The surface that this binder covers on ArdR, an antirestriction protein from Pseudomonadota, is made of β-strands bearing aromatic side chains, bordered by a short helix and loops rich in charged residues. The binder is a helical miniprotein of 94 residues.

Target sequence: MTQLIEALRATATRWRAGNQEHPGGVVLVWEGEVYGWKNELRDPESERPGTYAVDKAGVVFKAEGGDNYNGAKAWVAVDPDGR

Starting binder: NKKKKEKELLKYKLKVLNKLIKEIEKIKKDVKTKLNSKKSLKKALKNLEFKYDDYINRVKMMPLSPKEEEEMKNKVEKLKKKIKKLIEEKLKKQ

Predicted complex (target, then binder):
């Protein structure tokens, strides 16, 4: 869990460095690859369960619940200690 | 393995784009069929702008020619403008 969170943060930071026209918001990551960005954390139903979102502060959220067709039900903060 | 991972990511990006279009079309359907209050219509307008923004930002991340990118942006912009006009017309009837 900690290694995953650190990898997600590093991935998001690298993306933000090359995409400074998108300040703030959240960087969307699927299976370790950035595929999108949102101006704020919202609309979990647009994302597949298992999608990660990383905000500017490095807080990681996971799209949970739902299914691939209907999208996720919620964004849930990921505990950096793996809880 | 690099090519396989890139192909899987492209498939995922396309699925998200298609889902966003379906979500925008659902806003249009709801505006036409069941959203009648001022509050619900204003919420639909805000939601429409968010979905449009999300679509535009994801199109920019697709491996598209400049022409293909412009065509996709123009299509969703036309759809947004049509829905926005419908929402605004219903709001004026309030």
């Amino acid at each position: 869990m900690t290694q995953l969170i650190e990898a997600l943060r590093a991935t998001a930071t690298r993306w933000r460095a090359g995409n400074q026209e998108h300040p703030g918001g959240v960087v969307l990551v699927w299976e370790g690859e950035v595929y999108g960005w949102k101006n704020e954390l919202r609309d979990p139903e647009s994302e597949r369960p298992g999608t990660y979102a990383v905000d500017k502060a490095g807080v990681v959220f996971k799209a949970e619940g739902g299914d691939n067709y209907n999208g996720a039900k919620a964004w849930v903060a990921v505990d950096p200690d793996g809880r | 393995n690099k090519k396989k991972k890139e192909k899987e990511l492209l498939k995922y990006k396309l699925k998200v784009l298609n889902k966003l279009i379906k979500e925008i079309e659902k806003i249009k359907k709801d505006v036409k069929t069941k959203l009648n209050s001022k509050k619900s219509l204003k919420k639909a307008l805000k939601n429409l702008e968010f979905k449009y923004d999300d679509y535009i930002n994801r199109v920019k991340m697709m491996p598209l020619s400049p022409k293909e990118e412009e065509e996709m942006k123009n299509k969703v912009e036309k759809l947004k403008k049509k829905i926005k006009k419908l929402i605004e017309e219903k709001l004026k009837k309030q």

Every structure and binding effect described here is computed, and none has been measured.

Binder helix 1 runs past the target's W30, E33, Y35 and R48 toward S46 and Y69. Helix 2 lies along target residues V34 to K38 and reaches the charged group of R42, D43 and E45. Each design is compared with its parent, the best binder so far. Replacements are always in the binder.

The first design combines L9->E and R58->W, and its complex with the target is likely much looser than the parent's. In the parent, L9 rests against the target's E33, and R58 forms a salt bridge with the target's E47. The variant has no reliable modelled pose. A glutamate beside E33 could be repelled, and tryptophan cannot keep the salt bridge, but the effects cannot be separated.

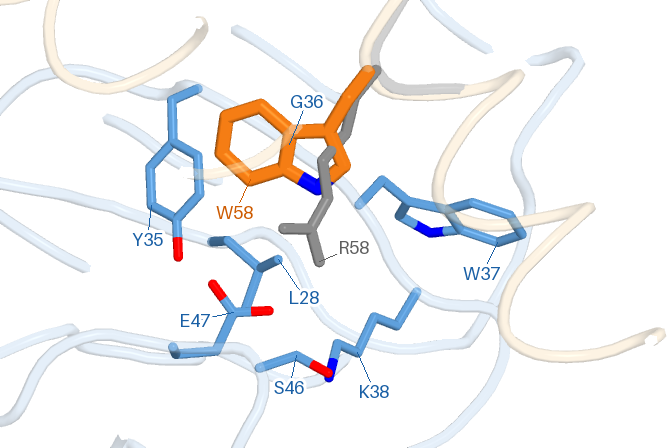
R58->W overlaid on the parent's pose near target Y35, K38 and E47, with the old side chain gray, the new one orange and target residues blue. Here and below, any dashes link polar atoms that lie close in one sampled model; the text follows the consensus of the predictions, so the two can differ.

With K5->E and L9->Y, the binder may well bind far less avidly. Both original residues meet the target's E33, K5 through a salt bridge and L9 through packing. Again, no dependable pose emerges. Charge reversal at position 5 or extra bulk at position 9 could be responsible, and the starting binder remains the parent.

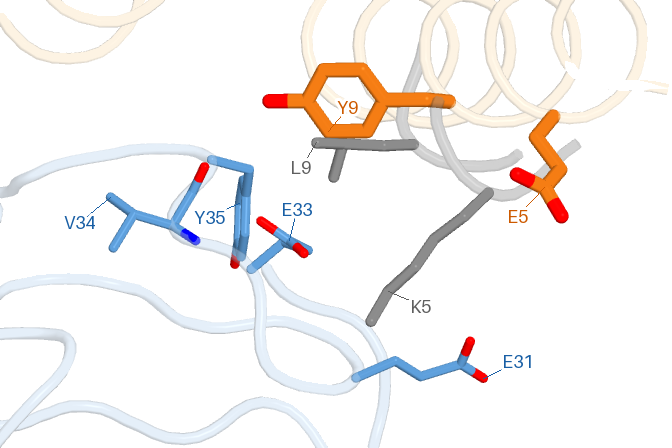
K5->E and L9->Y overlaid on the parent's pose beside target E31, E33 and Y35.

When K15->E is introduced, predicted binding improves. The lysine in helix 1 sits close to the target's R48, positive charge against positive charge. Glutamate forms a salt bridge with that arginine, so the gain probably comes from turning repulsion into attraction. This design becomes the parent.

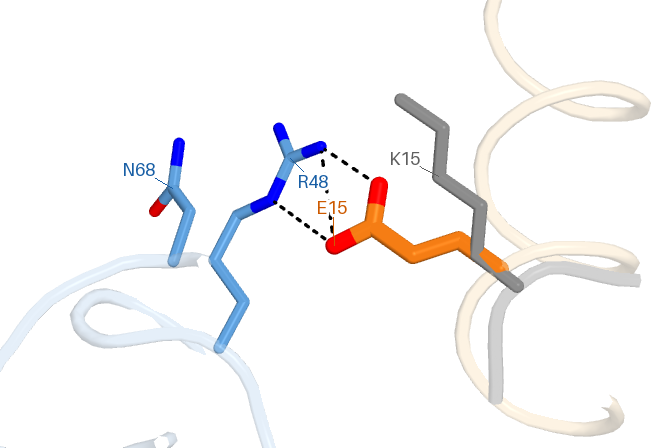
K15->E with target R48 and N68.

The N47->Y design looks like a step backward in the prediction. N47, on helix 2, only grazes the target's D43. The tyrosine packs against the target's Y35 and G36, but the binder as a whole now sits differently. A new contact need not be a net gain when the rest of the interface moves, and the replacement is dropped.

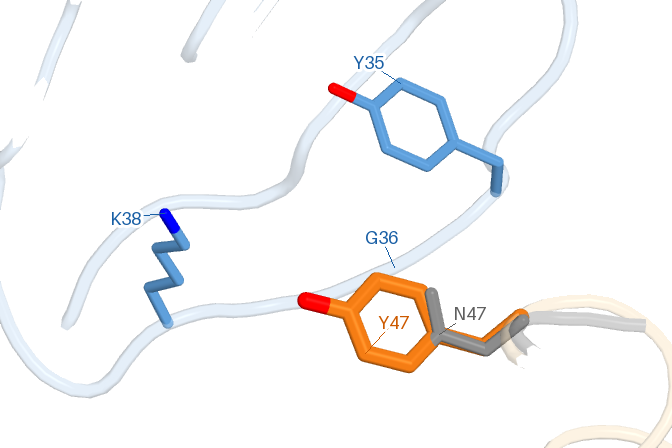
N47->Y near target Y35, G36 and K38, with the parent overlaid on the new pose.

Y12->R gives a complex that is likely far looser than the parent's. Y12 nestles among the target's W30, Y35 and R48 and hydrogen-bonds to its T51. With arginine, the binder cannot be placed with confidence. A flexible, charged chain is presumably a poor substitute for a flat ring here, especially next to the positive R48. The tyrosine stays.

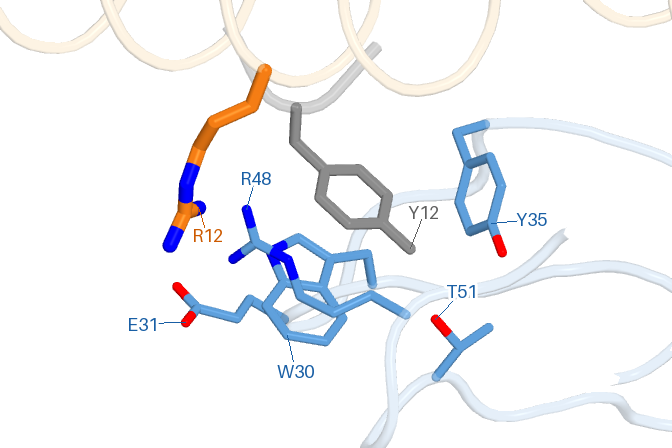
Y12->R overlaid on the parent's pose among target W30, Y35, R48 and T51.

Carrying K22->R, the binder may well hold the target more avidly. K22, on helix 1, has no lasting contact, whereas arginine packs against the target's Y69 and hydrogen-bonds to its backbone. The binder's K19 gives up its own bond to that backbone and settles against the target's N70, while the binder's E23 gains a bond to the backbone of target S46. Arginine's longer reach and flat guanidinium group seem to suit the tyrosine loop. R22 is carried forward.

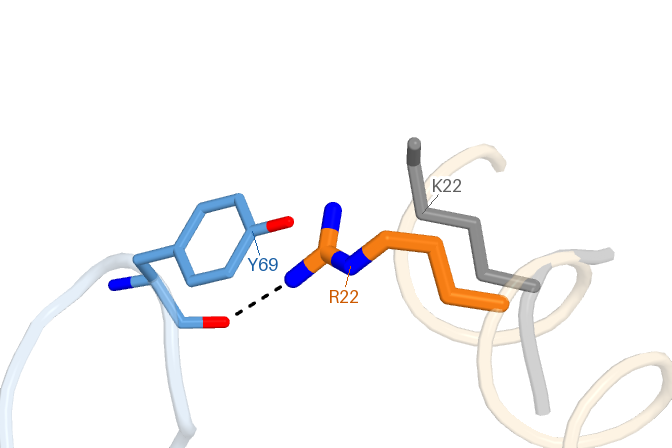
K22->R beside target Y69.

When L9->H and Y12->W enter together, predicted binding declines sharply. Histidine hydrogen-bonds to the target's E33. Tryptophan still packs among the target's W30, Y35 and R48, but lacks the bond to T51. The binder's K13 and V16 also lose their hold on target Y35, which suggests that the larger ring may wedge helix 1 away. The histidine could equally contribute, and neither replacement is kept.

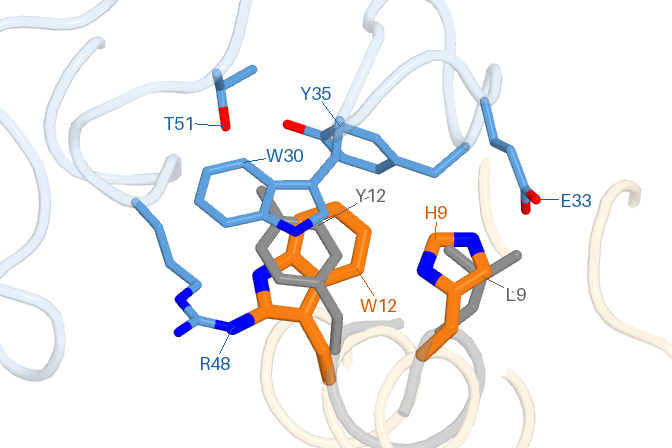
L9->H and Y12->W with target W30, E33, Y35, R48 and T51.

The E15->W design looks, by computation, like an improvement. The salt bridge to the target's R48 is gone, but the indole packs against target residues S46 to R48, N68, Y69 and G71, and hydrogen-bonds to the backbone of N68. The binder's R22 adds a hydrogen bond to target Y69, although V16 slips off target Y35. Glutamate apparently relieved a repulsion while leaving room that a large ring can fill to greater advantage. This design is the new parent.

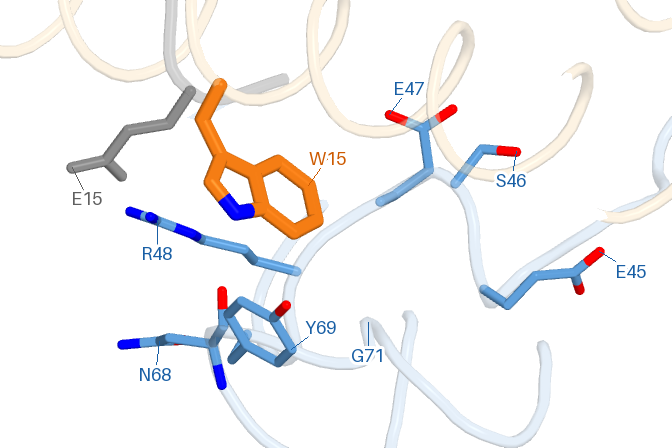
E15->W with target S46, E47, R48, N68, Y69 and G71.

The complex with a binder bearing E8->R is likely no different in strength from the parent's. E8, on helix 1, has no steady partner. Arginine lies against the target's W30 and forms a salt bridge with its E31. Ion pairs at the rim of an interface compete with water, which may explain the lack of benefit. E8 is retained.

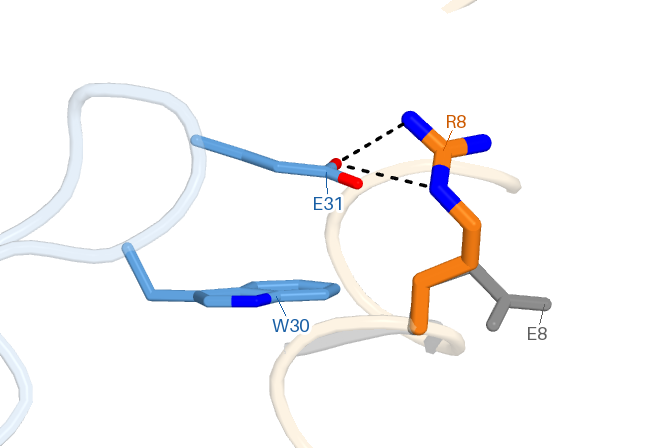
E8->R beside target W30 and E31.

With Y12->F and K51->R, the binder is expected to bind more avidly. Phenylalanine keeps the packing on the target's W30, Y35 and R48 while giving up the tyrosine's hydrogen bonds, and the binder's V16 returns to target Y35. On helix 2, R51 preserves the lysine's salt bridges to the target's D43 and E45 and adds packing on D43, though it loses a hydrogen bond to S46 and lies near the positive R42. Neither replacement can take the credit alone, but the hydroxyl at position 12 appears dispensable. Both pass into the parent.

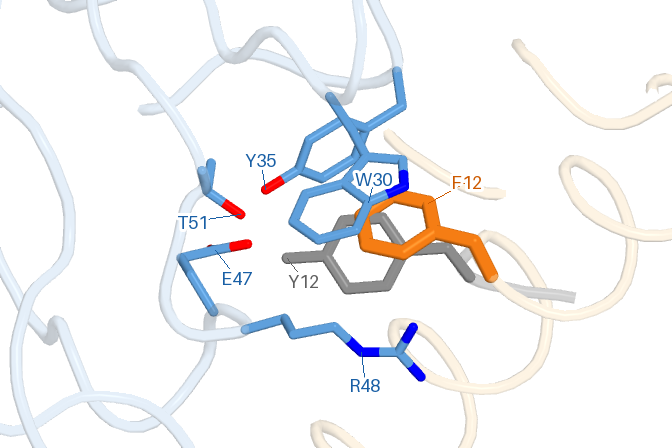
Y12->F among target W30, Y35, R48 and T51.

When E8->R is introduced into this new parent, predicted binding holds steady. The previously unengaged position again pairs with the target's E31, now without packing on W30, and the binder's N57 loses a hydrogen bond to the target's H22. The salt bridge brings no net gain in either background and is not adopted.

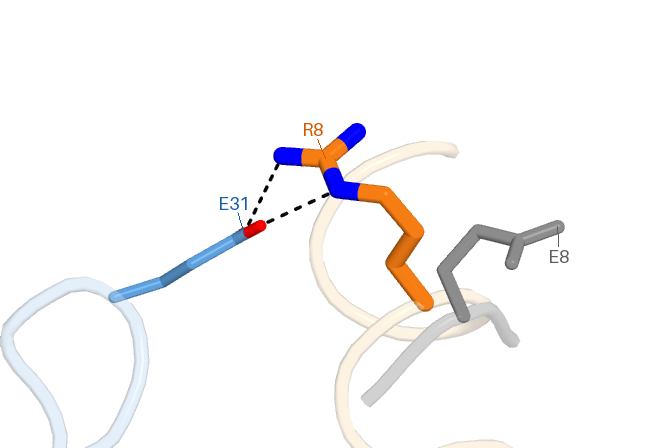
E8->R with target E31.

The E23->V design looks like a long step backward for predicted binding. E23 packs against the target's S46 and hydrogen-bonds to both its side chain and its backbone. Valine can form no such bonds and scarcely reaches the serine, and the binder's K19 loses its contacts with target E45 and N70. E23 does sit near the like-charged E45, but its hydrogen bonds seem to be worth much more than that repulsion costs. It stays.

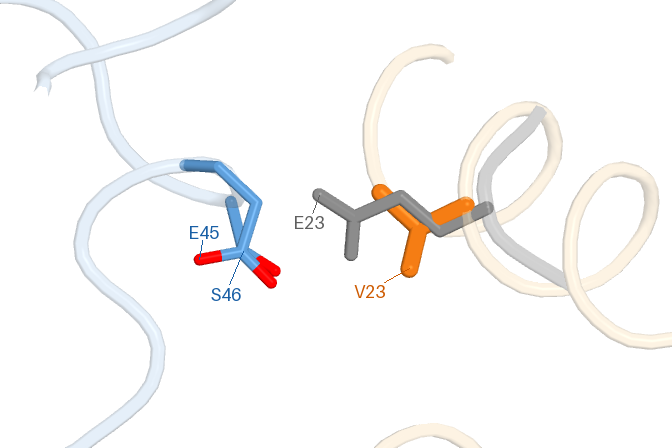
E23->V beside target E45 and S46.

Pairing N57->V with R58->T gives a complex that is likely about as tight as the parent's. Valine trades hydrogen bonds with the target's H22 and W37 backbone for packing on G36 and W37. Threonine gives up the salt bridge to target E47, escapes the like charge of K38 and bonds to the backbone of Y35. The binder's K60 also picks up the target's E21 and H22. Gains and losses seem to cancel, and the parent is unchanged.

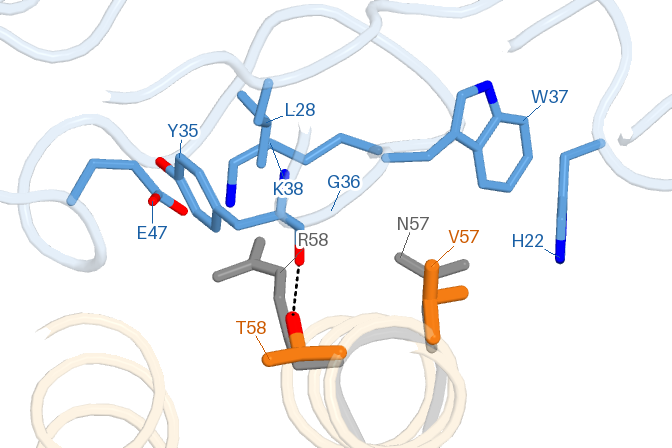
N57->V and R58->T with target H22, Y35, G36, W37, K38 and E47.

With R58->T alone, the binder may well bind just as before. Threonine only brushes the target's Y35 and G36. The binder's N57 lets go of target W37, while M61 gains packing on target V34. Arginine's attraction to target E47 is perhaps offset by its closeness to K38, so that removing it costs little. With nothing gained, R58 remains.

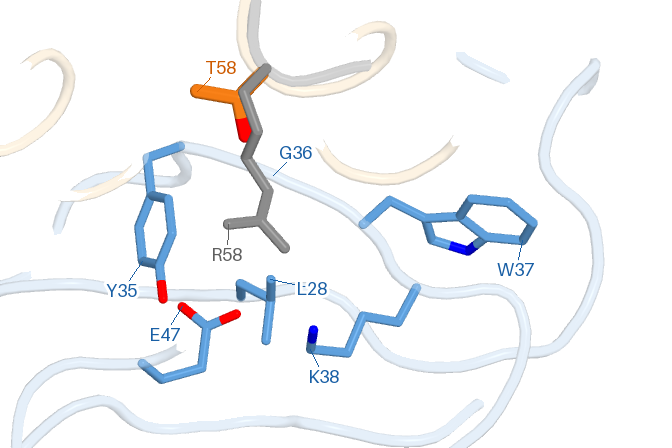
R58->T near target Y35, G36, K38 and E47.

When R58->Y is introduced, computed binding again holds steady. In place of arginine's salt bridge, the ring packs against the target's L28, Y35, G36 and E47 and hydrogen-bonds to K38 and E47. The binder's N57 again loses target W37, but the contacts do not clearly explain why the richer packing brings no gain. The replacement is set aside.

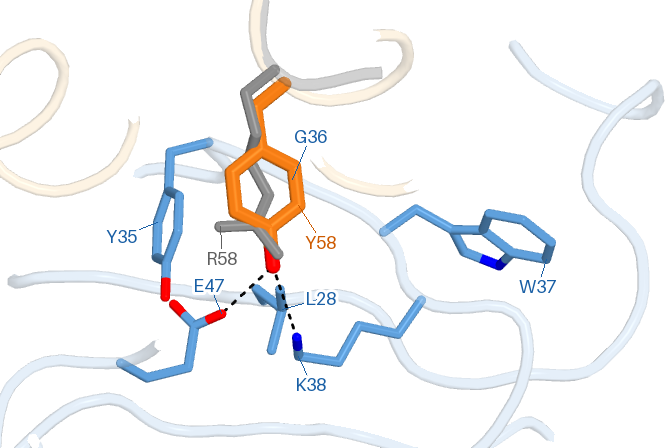
R58->Y with target L28, Y35, G36, K38 and E47.

The design with F50->D and R58->T looks like an even trade in the prediction. F50 packs against the target's R42. Aspartate keeps that contact and adds a salt bridge, but lies near the negative D43. Threonine exchanges the salt bridge with target E47 for a bond to the Y35 backbone, and the binder's K46 pairs with the target's E40. Where the target mixes charges so closely, a new charge probably meets both attraction and repulsion. The parent stands.

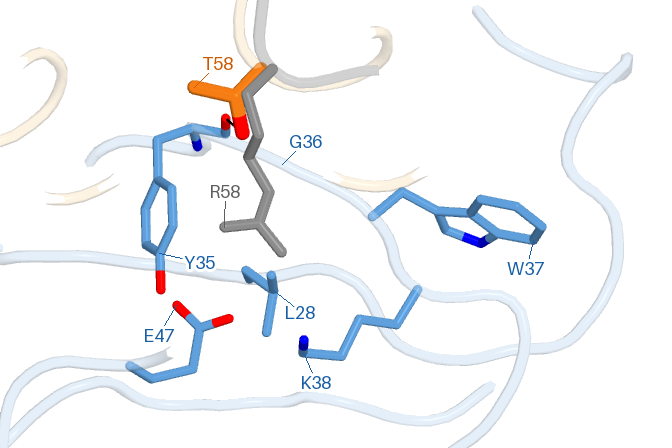
R58->T with target Y35, G36, K38 and E47.

The best design overall carries Y12->F, K15->W, K22->R and K51->R. It is predicted to bind far better than the starting binder, with a confidently modelled interface.

Final binder: NKKKKEKELLKFKLWVLNKLIREIEKIKKDVKTKLNSKKSLKKALKNLEFRYDDYINRVKMMPLSPKEEEEMKNKVEKLKKKIKKLIEEKLKKQ

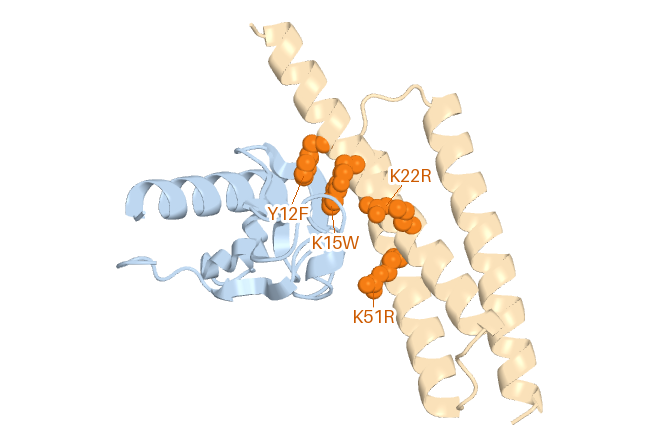
The whole final complex, with the target pale blue, the binder pale orange and side chains that differ from the start as orange spheres.

Against ArdR, the predictions favor a binder anchored through helix 1. Position 12 suits a six-membered aromatic ring among the target's W30, Y35 and R48. Position 15 does best with tryptophan against target E47, R48 and N68, with glutamate next and lysine last. Arginine at 22 engages target Y69, and glutamate at 23 supplies hydrogen bonds to target S46. On helix 2, the favored designs keep a positive side chain at 51 facing target D43 and E45. Position 58 accepts arginine, threonine or tyrosine, and an added salt bridge from position 8 makes little difference.

The predictions argue against arginine at 12, valine at 23 and tyrosine at 47. They also favor leaving L9 against the target's E33, although its replacements appear only alongside other changes and cannot be judged alone.